Student: This site poses an awkward chemical problem. A greasy patch, built from a helix methionine and strand phenylalanines, sits right beside lysines and glutamates. A binder has to cover the oily part without leaving the charges poorly matched. The target is a bacterial UPF0033 domain-containing protein, and the binder is a nanobody. Here are the two starting sequences, each numbered straight along the chain.

Target: MVNLIVDAKGLACPLPIVKAKKGIDSLEAGQIMEVLTTDKGSMKDFQAWVHQTKHELIEAKEDQGVFTFTVKKRS

Starting nanobody: QVQLVESGGALVQPGGSLRLSCAASGFTVRSYLMRWYRQAPGKEREWVAGMFGSDAYTSYEDSVKGRFTISRDDARNTVYLQMNSLKPEDTAVYYCNVLKRGEYWGQGTQVTVSS

The predicted pose of the binder on its target:
Amino acid sequence: MVNLIVDAKGLACPLPIVKAKKGIDSLEAGQIMEVLTTDKGSMKDFQAWVHQTKHELIEAKEDQGVFTFTVKKRS
Amino acid sequence: QVQLVESGGALVQPGGSLRLSCAASGFTVRSYLMRWYRQAPGKEREWVAGMFGSDAYTSYEDSVKGRFTISRDDARNTVYLQMNSLKPEDTAVYYCNVLKRGEYWGQGTQVTVSS
Repeated sequence: MVNLIVDAKGLACPLPIVKAKKGIDSLEAGQIMEVLTTDKGSMKDFQAWVHQTKHELIEAKEDQGVFTFTVKKRS
Repeated sequence: QVQLVESGGALVQPGGSLRLSCAASGFTVRSYLMRWYRQAPGKEREWVAGMFGSDAYTSYEDSVKGRFTISRDDARNTVYLQMNSLKPEDTAVYYCNVLKRGEYWGQGTQVTVSS
């Protein structure tokens, strides 16, 4: 299911997006990346980033201060 | 099984107010990105507002800022959209949405703003 996990916990803007971009560039279309963050700006940043790049955000959740964004690379 | 049920849509006059509800089951609204969308006749469905996380971070589409407020009741597992200063261009079917291993949508509730 998940082809890559990117751990960006403890990192502040823009580093979570930088790591996510690097991670998804290593994937093939249809593959799935999970990104873990703790920066509260991540929700806004990841929604904007996925919209701009046309990748698919398939889950966005938060548990005890850890945000998880699951992104499917556009085919 | 994720289920979203919207309610509260009605016919209102310009300048009026309306509160929409989205009752959720199968997941906890507090833990997921919850969104309101709307679709006017002949148009694409457009994002209106979102709420995310235990801190209840909120965001709004520019045309509704200051007029619409998204909120939730964690005990009832329900998300709300308070709509004030309604305009005819707000006329649409309003949908509740969650991203939980895919998108889930409610059936929608019709809001009509007309004199």

Tutor: One caution applies throughout: a structure prediction model supplies both the poses and the binding outcomes discussed here, and none of them is a laboratory measurement. The nanobody reaches the target with three loops, CDR1, CDR2 and CDR3. Each round changes the working design, and a mutation is kept only if it comes out ahead.

Student: The first mutation is Y32H, in CDR1. How does it fare?

Tutor: Y32H is expected to be a weaker binder, so the working design keeps Y32. That tyrosine lies against the target's E59 and K61. With H32 the model settles on no dependable placement, so there are no new contacts to read. A likely reason is size: histidine's smaller ring offers less surface to cover the long side chains of E59 and K61.

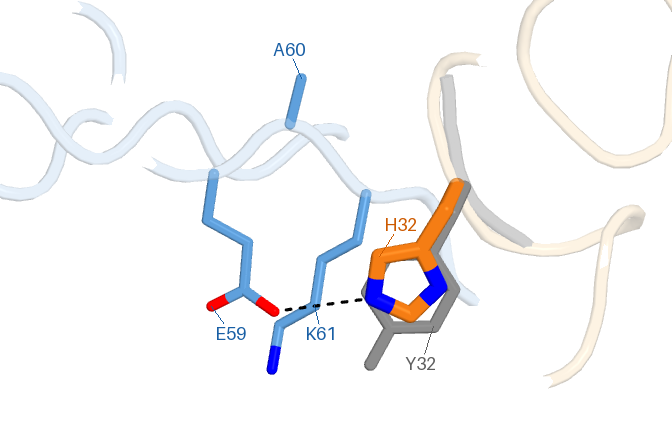
Y32H close-up, with the old side chain in gray, the new one in orange and the target's E59, A60 and K61 in blue. These views use one predicted model apiece and draw its polar contacts as dashes; the text goes by what most predictions agree on, which may be fewer bonds.

Student: Next is F52D, in CDR2.

Tutor: F52D is predicted to impair binding severely, and F52 stays. The phenylalanine covers a broad stretch of the target: M43, A60, K61, E62, F67 and F69. No trustworthy pose emerges for D52. Aspartate is small and negatively charged, so it probably cannot replace an aromatic ring over M43, F67 and F69.

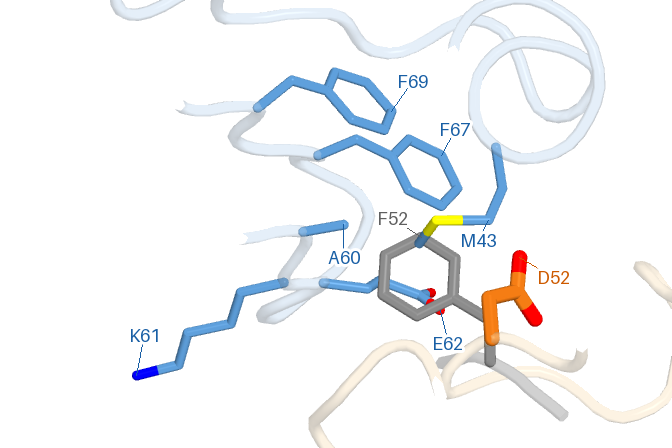
F52D close-up, showing the target's M43, A60, K61, E62, F67 and F69.

Student: Then comes R101I, in CDR3.

Tutor: This one comes out ahead in the prediction, and the working design now carries I101. R101 touches the target through its backbone, hydrogen bonding to I58 and E59. I101 keeps the backbone bond to E59 and adds side-chain contact with I58 and E59. The backbone pairing with I58 disappears, both at this position and at the neighboring G102. The gain plausibly comes from placing a nonpolar side chain beside the target's own isoleucine.

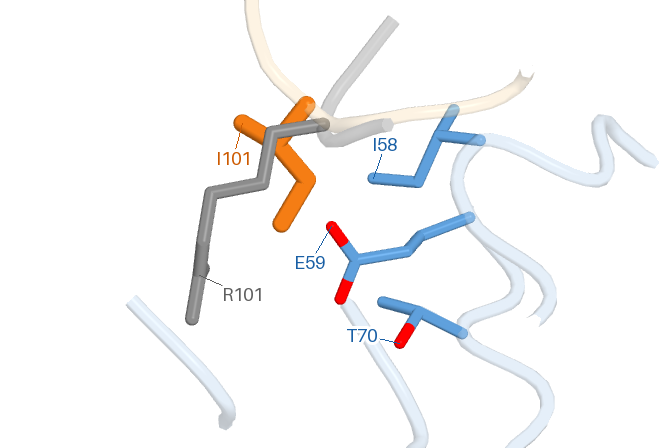
R101I close-up, showing the target's I58, E59 and T70.

Student: Position 52 comes up again, now as F52K.

Tutor: F52K is expected to be a far weaker binder, and the working design is unchanged. The contacts at stake are the same broad set, from M43 on the helix to F67 and F69 on the strands. Again the model offers no reliable pose. Lysine is long enough to reach, but its positive charge is probably costly over a greasy surface, and K61 is already close by.

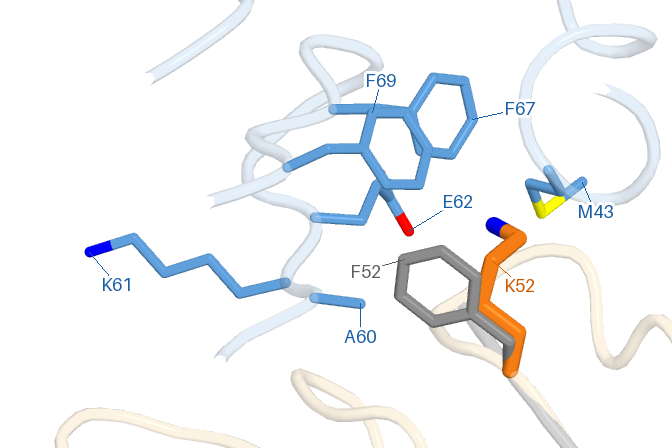
F52K close-up, with the variant laid onto the earlier design's pose and the target's M43, A60, K61, E62, F67 and F69 shown.

Student: Now S31H, in CDR1.

Tutor: S31H falls behind in the prediction, so S31 remains. The serine's role is a backbone-to-backbone hydrogen bond with the target's E62, and H31 preserves it. I101 even gains a backbone pairing with I58. The listed contacts therefore don't explain the loss, and it is better to say so than to invent a cause.

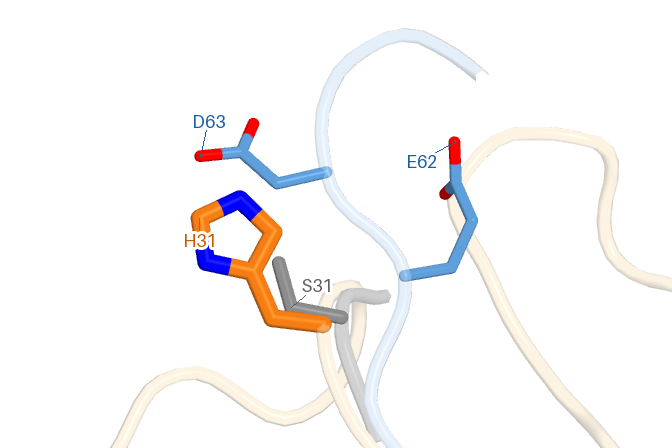
S31H close-up, showing the target's E62 and D63.

Student: What about Y32P?

Tutor: Binding is predicted to suffer badly, and Y32 is retained. The tyrosine's contacts with the target's E59 and K61 are again what is at risk, and P32 has no dependable placement. Proline has no aromatic ring to lay over those side chains, which probably accounts for at least part of the drop.

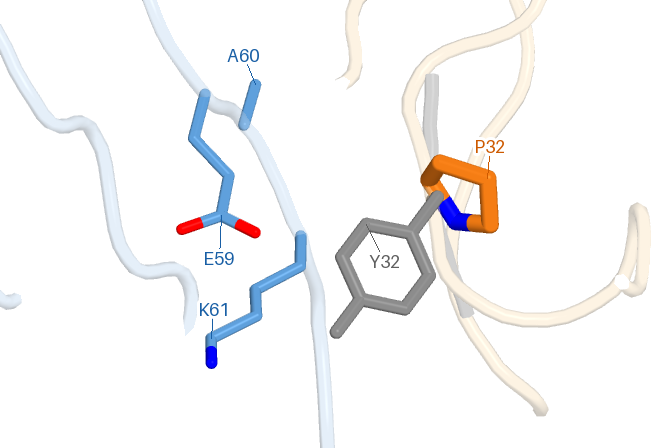
Y32P close-up, showing the target's E59, A60 and K61.

Student: F52Y keeps the ring and adds a hydroxyl. Where does that land?

Tutor: Far behind the working design, which keeps F52. The model gives no confident placement for Y52, so the contacts cannot show what goes wrong. The chemical difference is small but pointed: tyrosine carries a polar hydroxyl, which may be poorly accommodated where phenylalanine meets M43, F67 and F69.

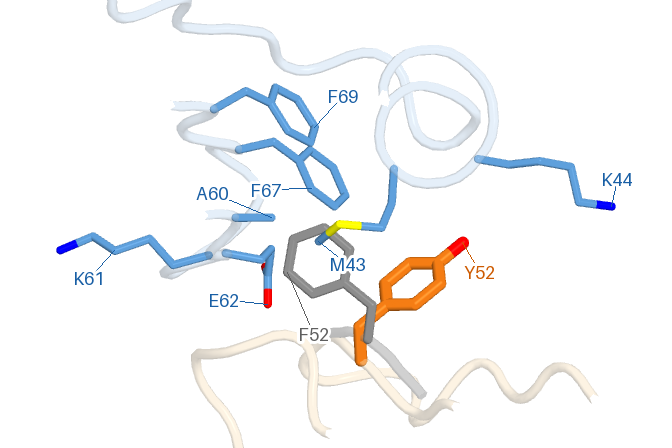
F52Y close-up, showing the target's M43, K44, A60, K61, E62, F67 and F69.

Student: Back in CDR1, the mutation is S31G.

Tutor: S31G is expected to be a weaker binder, and S31 stays. As with histidine, the backbone bond to the target's E62 survives and I101 gains a backbone pairing with I58. Nothing in those contacts accounts for the result. Glycine does make a loop more flexible, which could matter, but the pose doesn't demonstrate it.

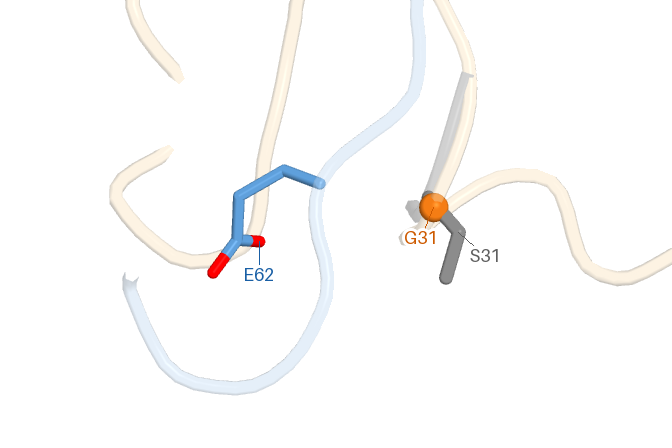
S31G close-up, showing the target's E62.

Student: And F52L, which stays nonpolar?

Tutor: It is predicted to impair binding, though not as drastically as the other replacements seen so far at this position. The working design holds on to F52. L52 still meets the target's M43, K61, E62 and F67, but loses A60 and F69. Elsewhere, L33 reaches M43 and I101 pairs with the I58 backbone, evidently without making up the difference. Leucine suits the oily surface but probably covers less of it than a flat ring does.

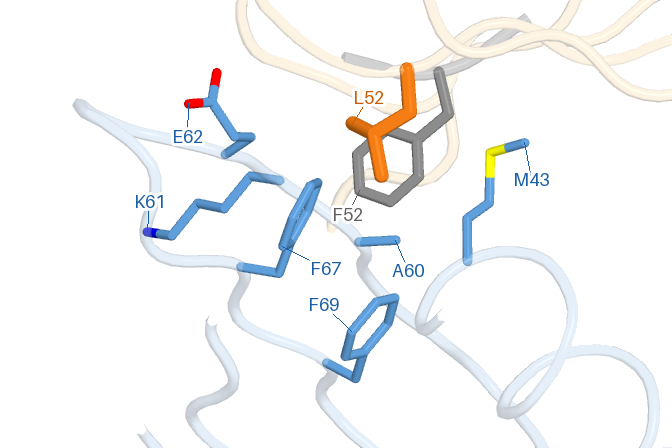
F52L close-up, showing the target's M43, A60, K61, E62, F67 and F69.

Student: D55G is next, in CDR2.

Tutor: D55G is predicted to improve binding, and the working design now carries G55 as well as I101. That may surprise you, because D55 forms a salt bridge with the target's K40, and G55 makes no steady contact in its place. Two contacts appear elsewhere: L33 meets M43, and Y57 hydrogen bonds to Q47. One possible reading is that the salt bridge earns little, since both charges must give up water to form it.

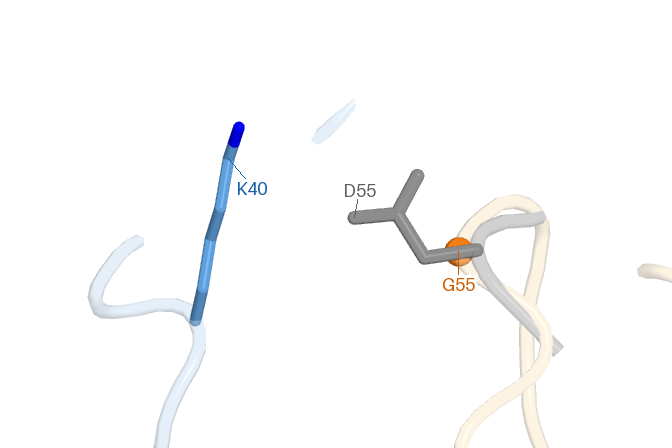
D55G close-up, showing the target's K40.

Student: Position 31 returns with S31Q.

Tutor: S31Q comes out ahead, so Q31 joins G55 and I101 in the working design. The backbone bond to the target's E62 is kept, and the longer side chain now lies along K61 and E62, which serine does not reach. Glutamine is polar but uncharged, so it can plausibly sit beside a lysine and a glutamate without repelling either.

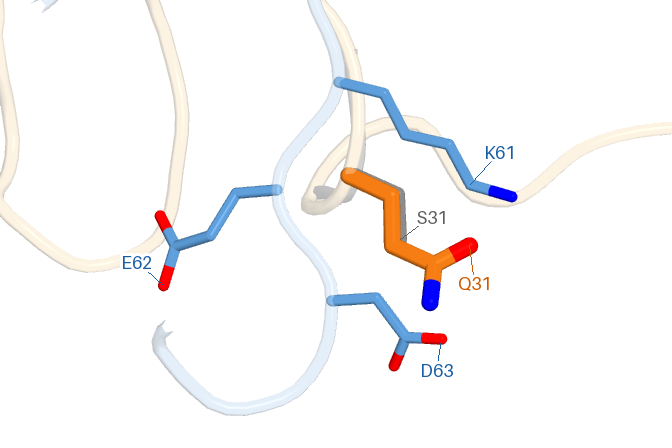
S31Q close-up, showing the target's K61, E62 and D63.

Student: Then Q31V, at the same place.

Tutor: Q31V is expected to be a much weaker binder, and Q31 stays. V31 keeps the backbone bond to E62 but trades the side-chain contacts with K61 and E62 for one with the target's D63. Some polar contacts appear: R30 forms a salt bridge with D63, while S54 bonds to the backbones of E62 and Q64. Meanwhile L33 loses M43, and Y57 loses M43 and K44. A nonpolar side chain is probably a poor match for such a charged stretch.

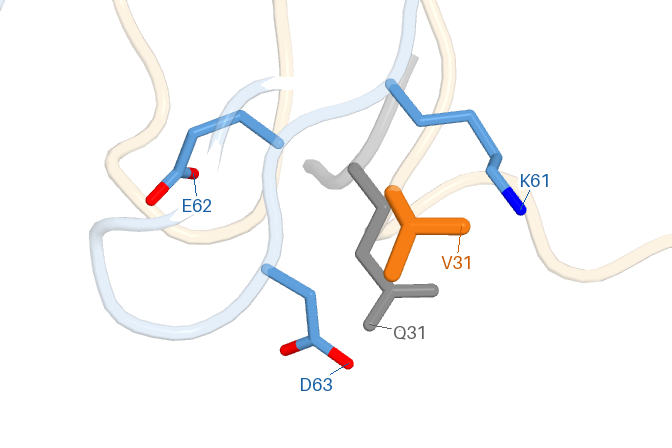
Q31V close-up, showing the target's K61, E62 and D63.

Student: F52Y appears again, now with Q31 and G55 in place. Does the new background matter?

Tutor: Not to the verdict: it is again predicted to impair binding severely, and F52 remains. This time there is a pose to read. Y52 touches only M43 and F67, giving up A60, K61, E62 and F69. Y57 also loses M43, K44 and its hydrogen bond to Q47. L33 gains Q47, L99 gains A60 and I101 gains a backbone pairing with I58, yet the total still falls far short. The added hydroxyl remains the simplest suspect.

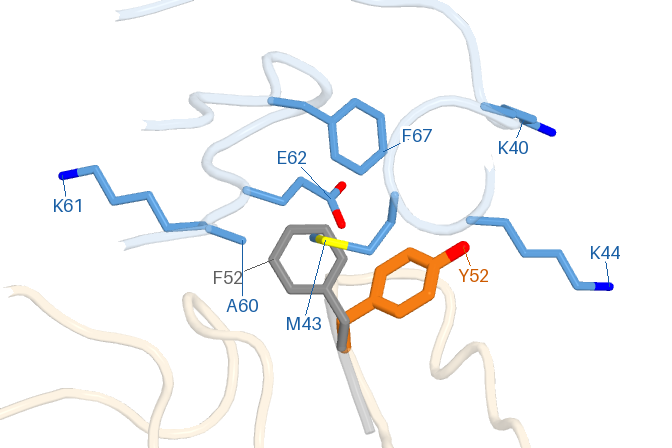
F52Y close-up in the Q31 and G55 background, showing the target's K40, M43, K44, A60, K61, E62 and F67.

Student: Now Y57D, in CDR2.

Tutor: Y57D comes out about level, so the working design keeps Y57. That is curious, because the tyrosine touches the target's M43 and K44 and hydrogen bonds to Q47, while D57 has no steady contact at all. F52 also loses E62, and Q31 gains a hydrogen bond to D63. These changes don't clearly explain a tie. They do suggest that Y57's contacts count for less than their number implies.

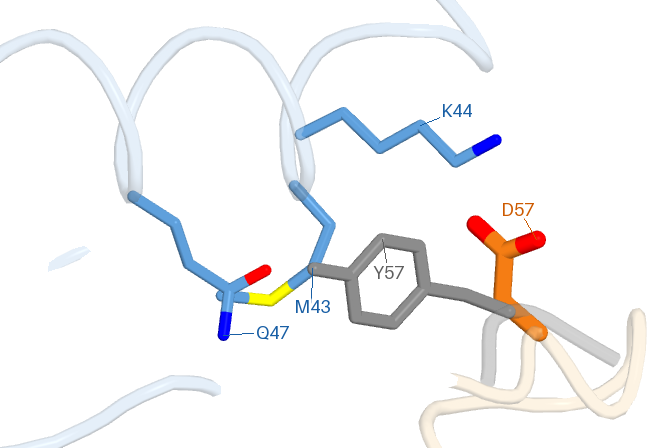
Y57D close-up, showing the target's M43, K44 and Q47.

Student: F52I is another nonpolar option at 52.

Tutor: F52I falls far behind in the prediction, and F52 is kept. I52 holds M43, A60, K61, E62 and F67, losing only F69. L33 picks up Q47 and A60, and I101 pairs with the backbone of I58, but Y57 loses K44 and its bond to Q47. The contact list looks milder than the outcome. Isoleucine is nonpolar too, so greasiness alone is evidently not enough; the missing aromatic ring is a reasonable inference.

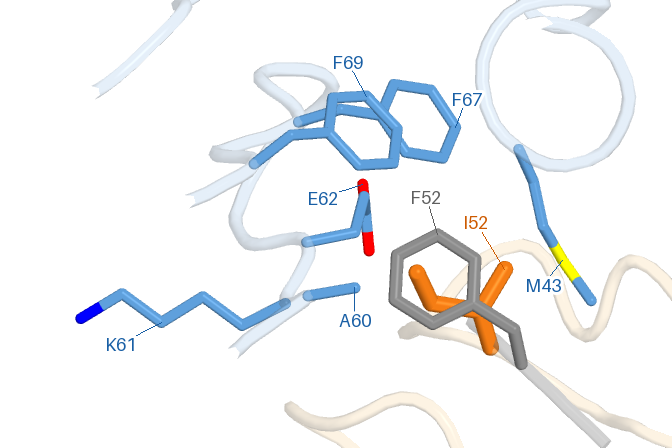
F52I close-up, showing the target's M43, A60, K61, E62, F67 and F69.

Student: What does T58V do?

Tutor: Essentially nothing: it is predicted to bind about as well as the working design, which keeps T58. Neither the threonine nor the valine has a steady contact with the target. A position that doesn't meet the target would be expected to matter little.

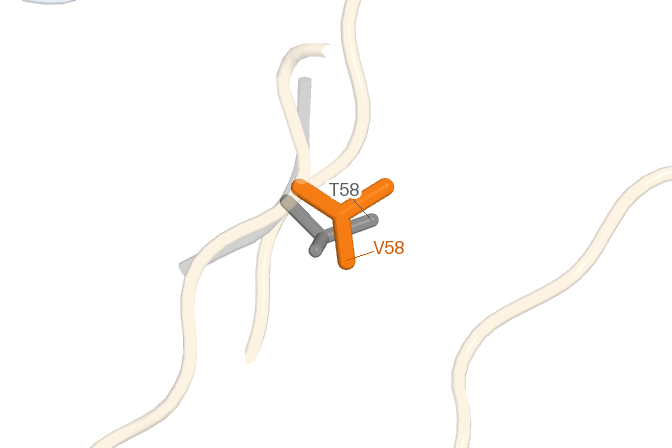
T58V close-up, with no target residue near enough to be drawn.

Student: And Y57F, which removes only the hydroxyl?

Tutor: Y57F is expected to be a weaker binder, so Y57 stays. F57 still touches K44 but loses M43 and the hydrogen bond to Q47, while I101 gains a backbone pairing with I58. It is tempting to blame the lost hydrogen bond, but D57 loses it too and comes out level. A reading that fits both is that this spot tolerates a polar side chain better than a purely greasy one.

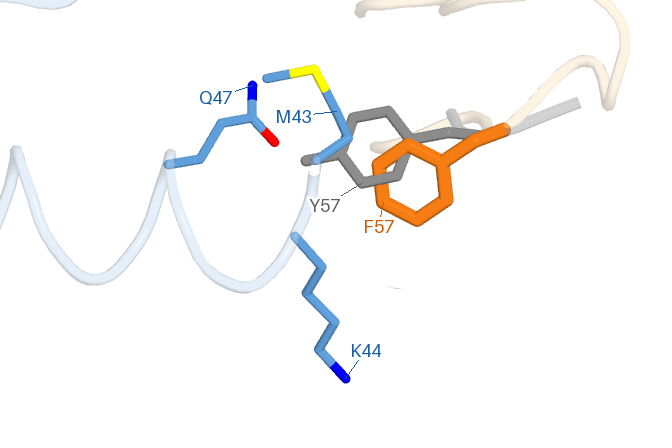
Y57F close-up, showing the target's M43, K44 and Q47.

Student: I101R puts the arginine back. What happens in this background?

Tutor: Binding is predicted to drop sharply, and I101 is retained. R101 keeps the backbone bond to E59 but loses the side-chain contact with the target's I58 and E59. G102 recovers its backbone pairing with I58 and L33 gains A60, while L99 loses its backbone bond to A60 and Y57 its bond to Q47. This agrees with the earlier exchange: a nonpolar side chain seems to suit the spot beside I58 better than a charged one.

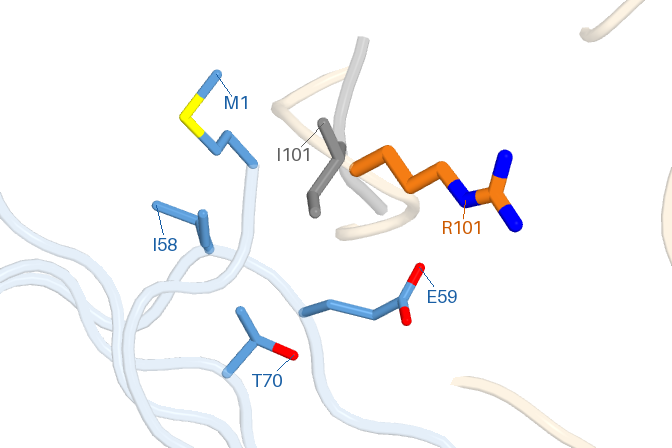
I101R close-up, showing the target's M1, I58, E59 and T70.

Student: Then G55L, which puts a large side chain where glycine sits.

Tutor: G55L comes out about even, so G55 stays. The glycine has only a marginal contact with E62. L55 reaches the target's K40, M43 and F67, and S54 gains side-chain contact with E62 but loses its backbone bond there. That lost bond may offset the new greasy contact, though the pose cannot prove it.

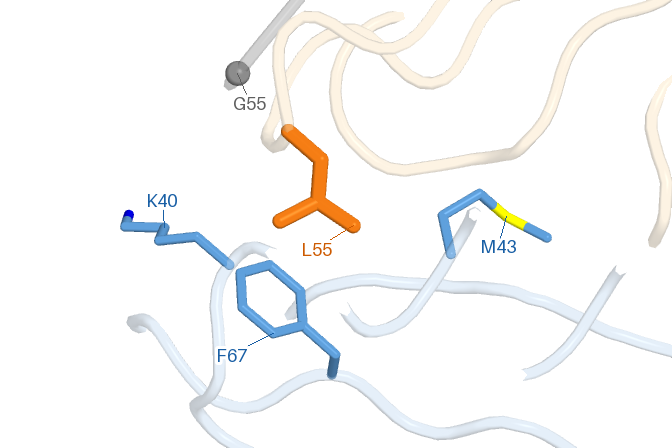
G55L close-up, showing the target's K40, M43 and F67.

Student: So which design stands at the end?

Tutor: The working design with Q31, G55 and I101. It is expected to be a far stronger binder than the starting nanobody, and the model is confident of its interface. Whether it really binds is unknown.

Final nanobody: QVQLVESGGALVQPGGSLRLSCAASGFTVRQYLMRWYRQAPGKEREWVAGMFGSGAYTSYEDSVKGRFTISRDDARNTVYLQMNSLKPEDTAVYYCNVLKIGEYWGQGTQVTVSS

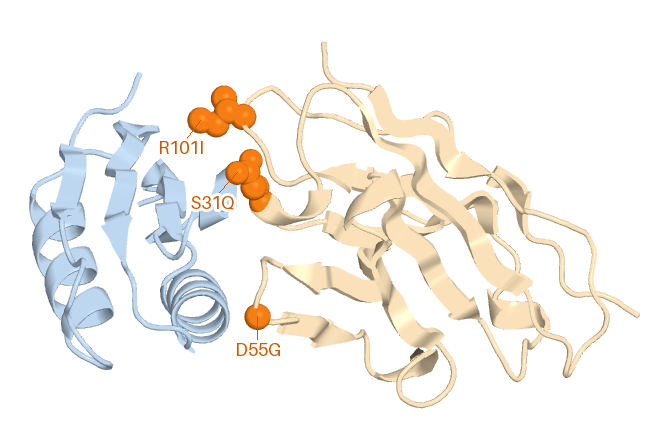
The whole final complex, with the target in pale blue, the nanobody in pale orange and the side chains that differ from the start as orange spheres.

Student: What, then, does this target want from a binder?

Tutor: The predictions favor a phenylalanine at position 52 above all. It covers M43, A60, K61, E62, F67 and F69, and every replacement falls behind: charged aspartate and lysine, polar tyrosine, and ringless leucine and isoleucine. At 32 they favor tyrosine against E59 and K61, over histidine or proline.

Student: And the charged edge?

Tutor: Position 31 favors a longer, uncharged polar side chain. Glutamine lies along K61 and E62 and comes out ahead of serine, while valine falls far behind glutamine. Histidine and glycine also lose to serine, for reasons the contacts leave open. At 101, isoleucine beside I58 is favored over arginine in both directions of the exchange.

Student: Where is there freedom?

Tutor: At 55, aspartate's salt bridge with K40 isn't needed: glycine is favored over it, and leucine matches glycine. At 57, tyrosine and aspartate come out level but phenylalanine does not, so a purely greasy ring is best avoided there. Position 58 looks indifferent to threonine or valine. L33, S54 and L99 also touch the target, through M43 and A60, E62, and the L57 to A60 stretch respectively, but none of them is varied, so their importance is only suggested by the pose. In short, the predictions favor an aromatic ring over the oily patch, uncharged polarity along K61 and E62, and a nonpolar side chain by I58. What they disfavor is charge over the oily patch, and contacts counted as though all were worth the same.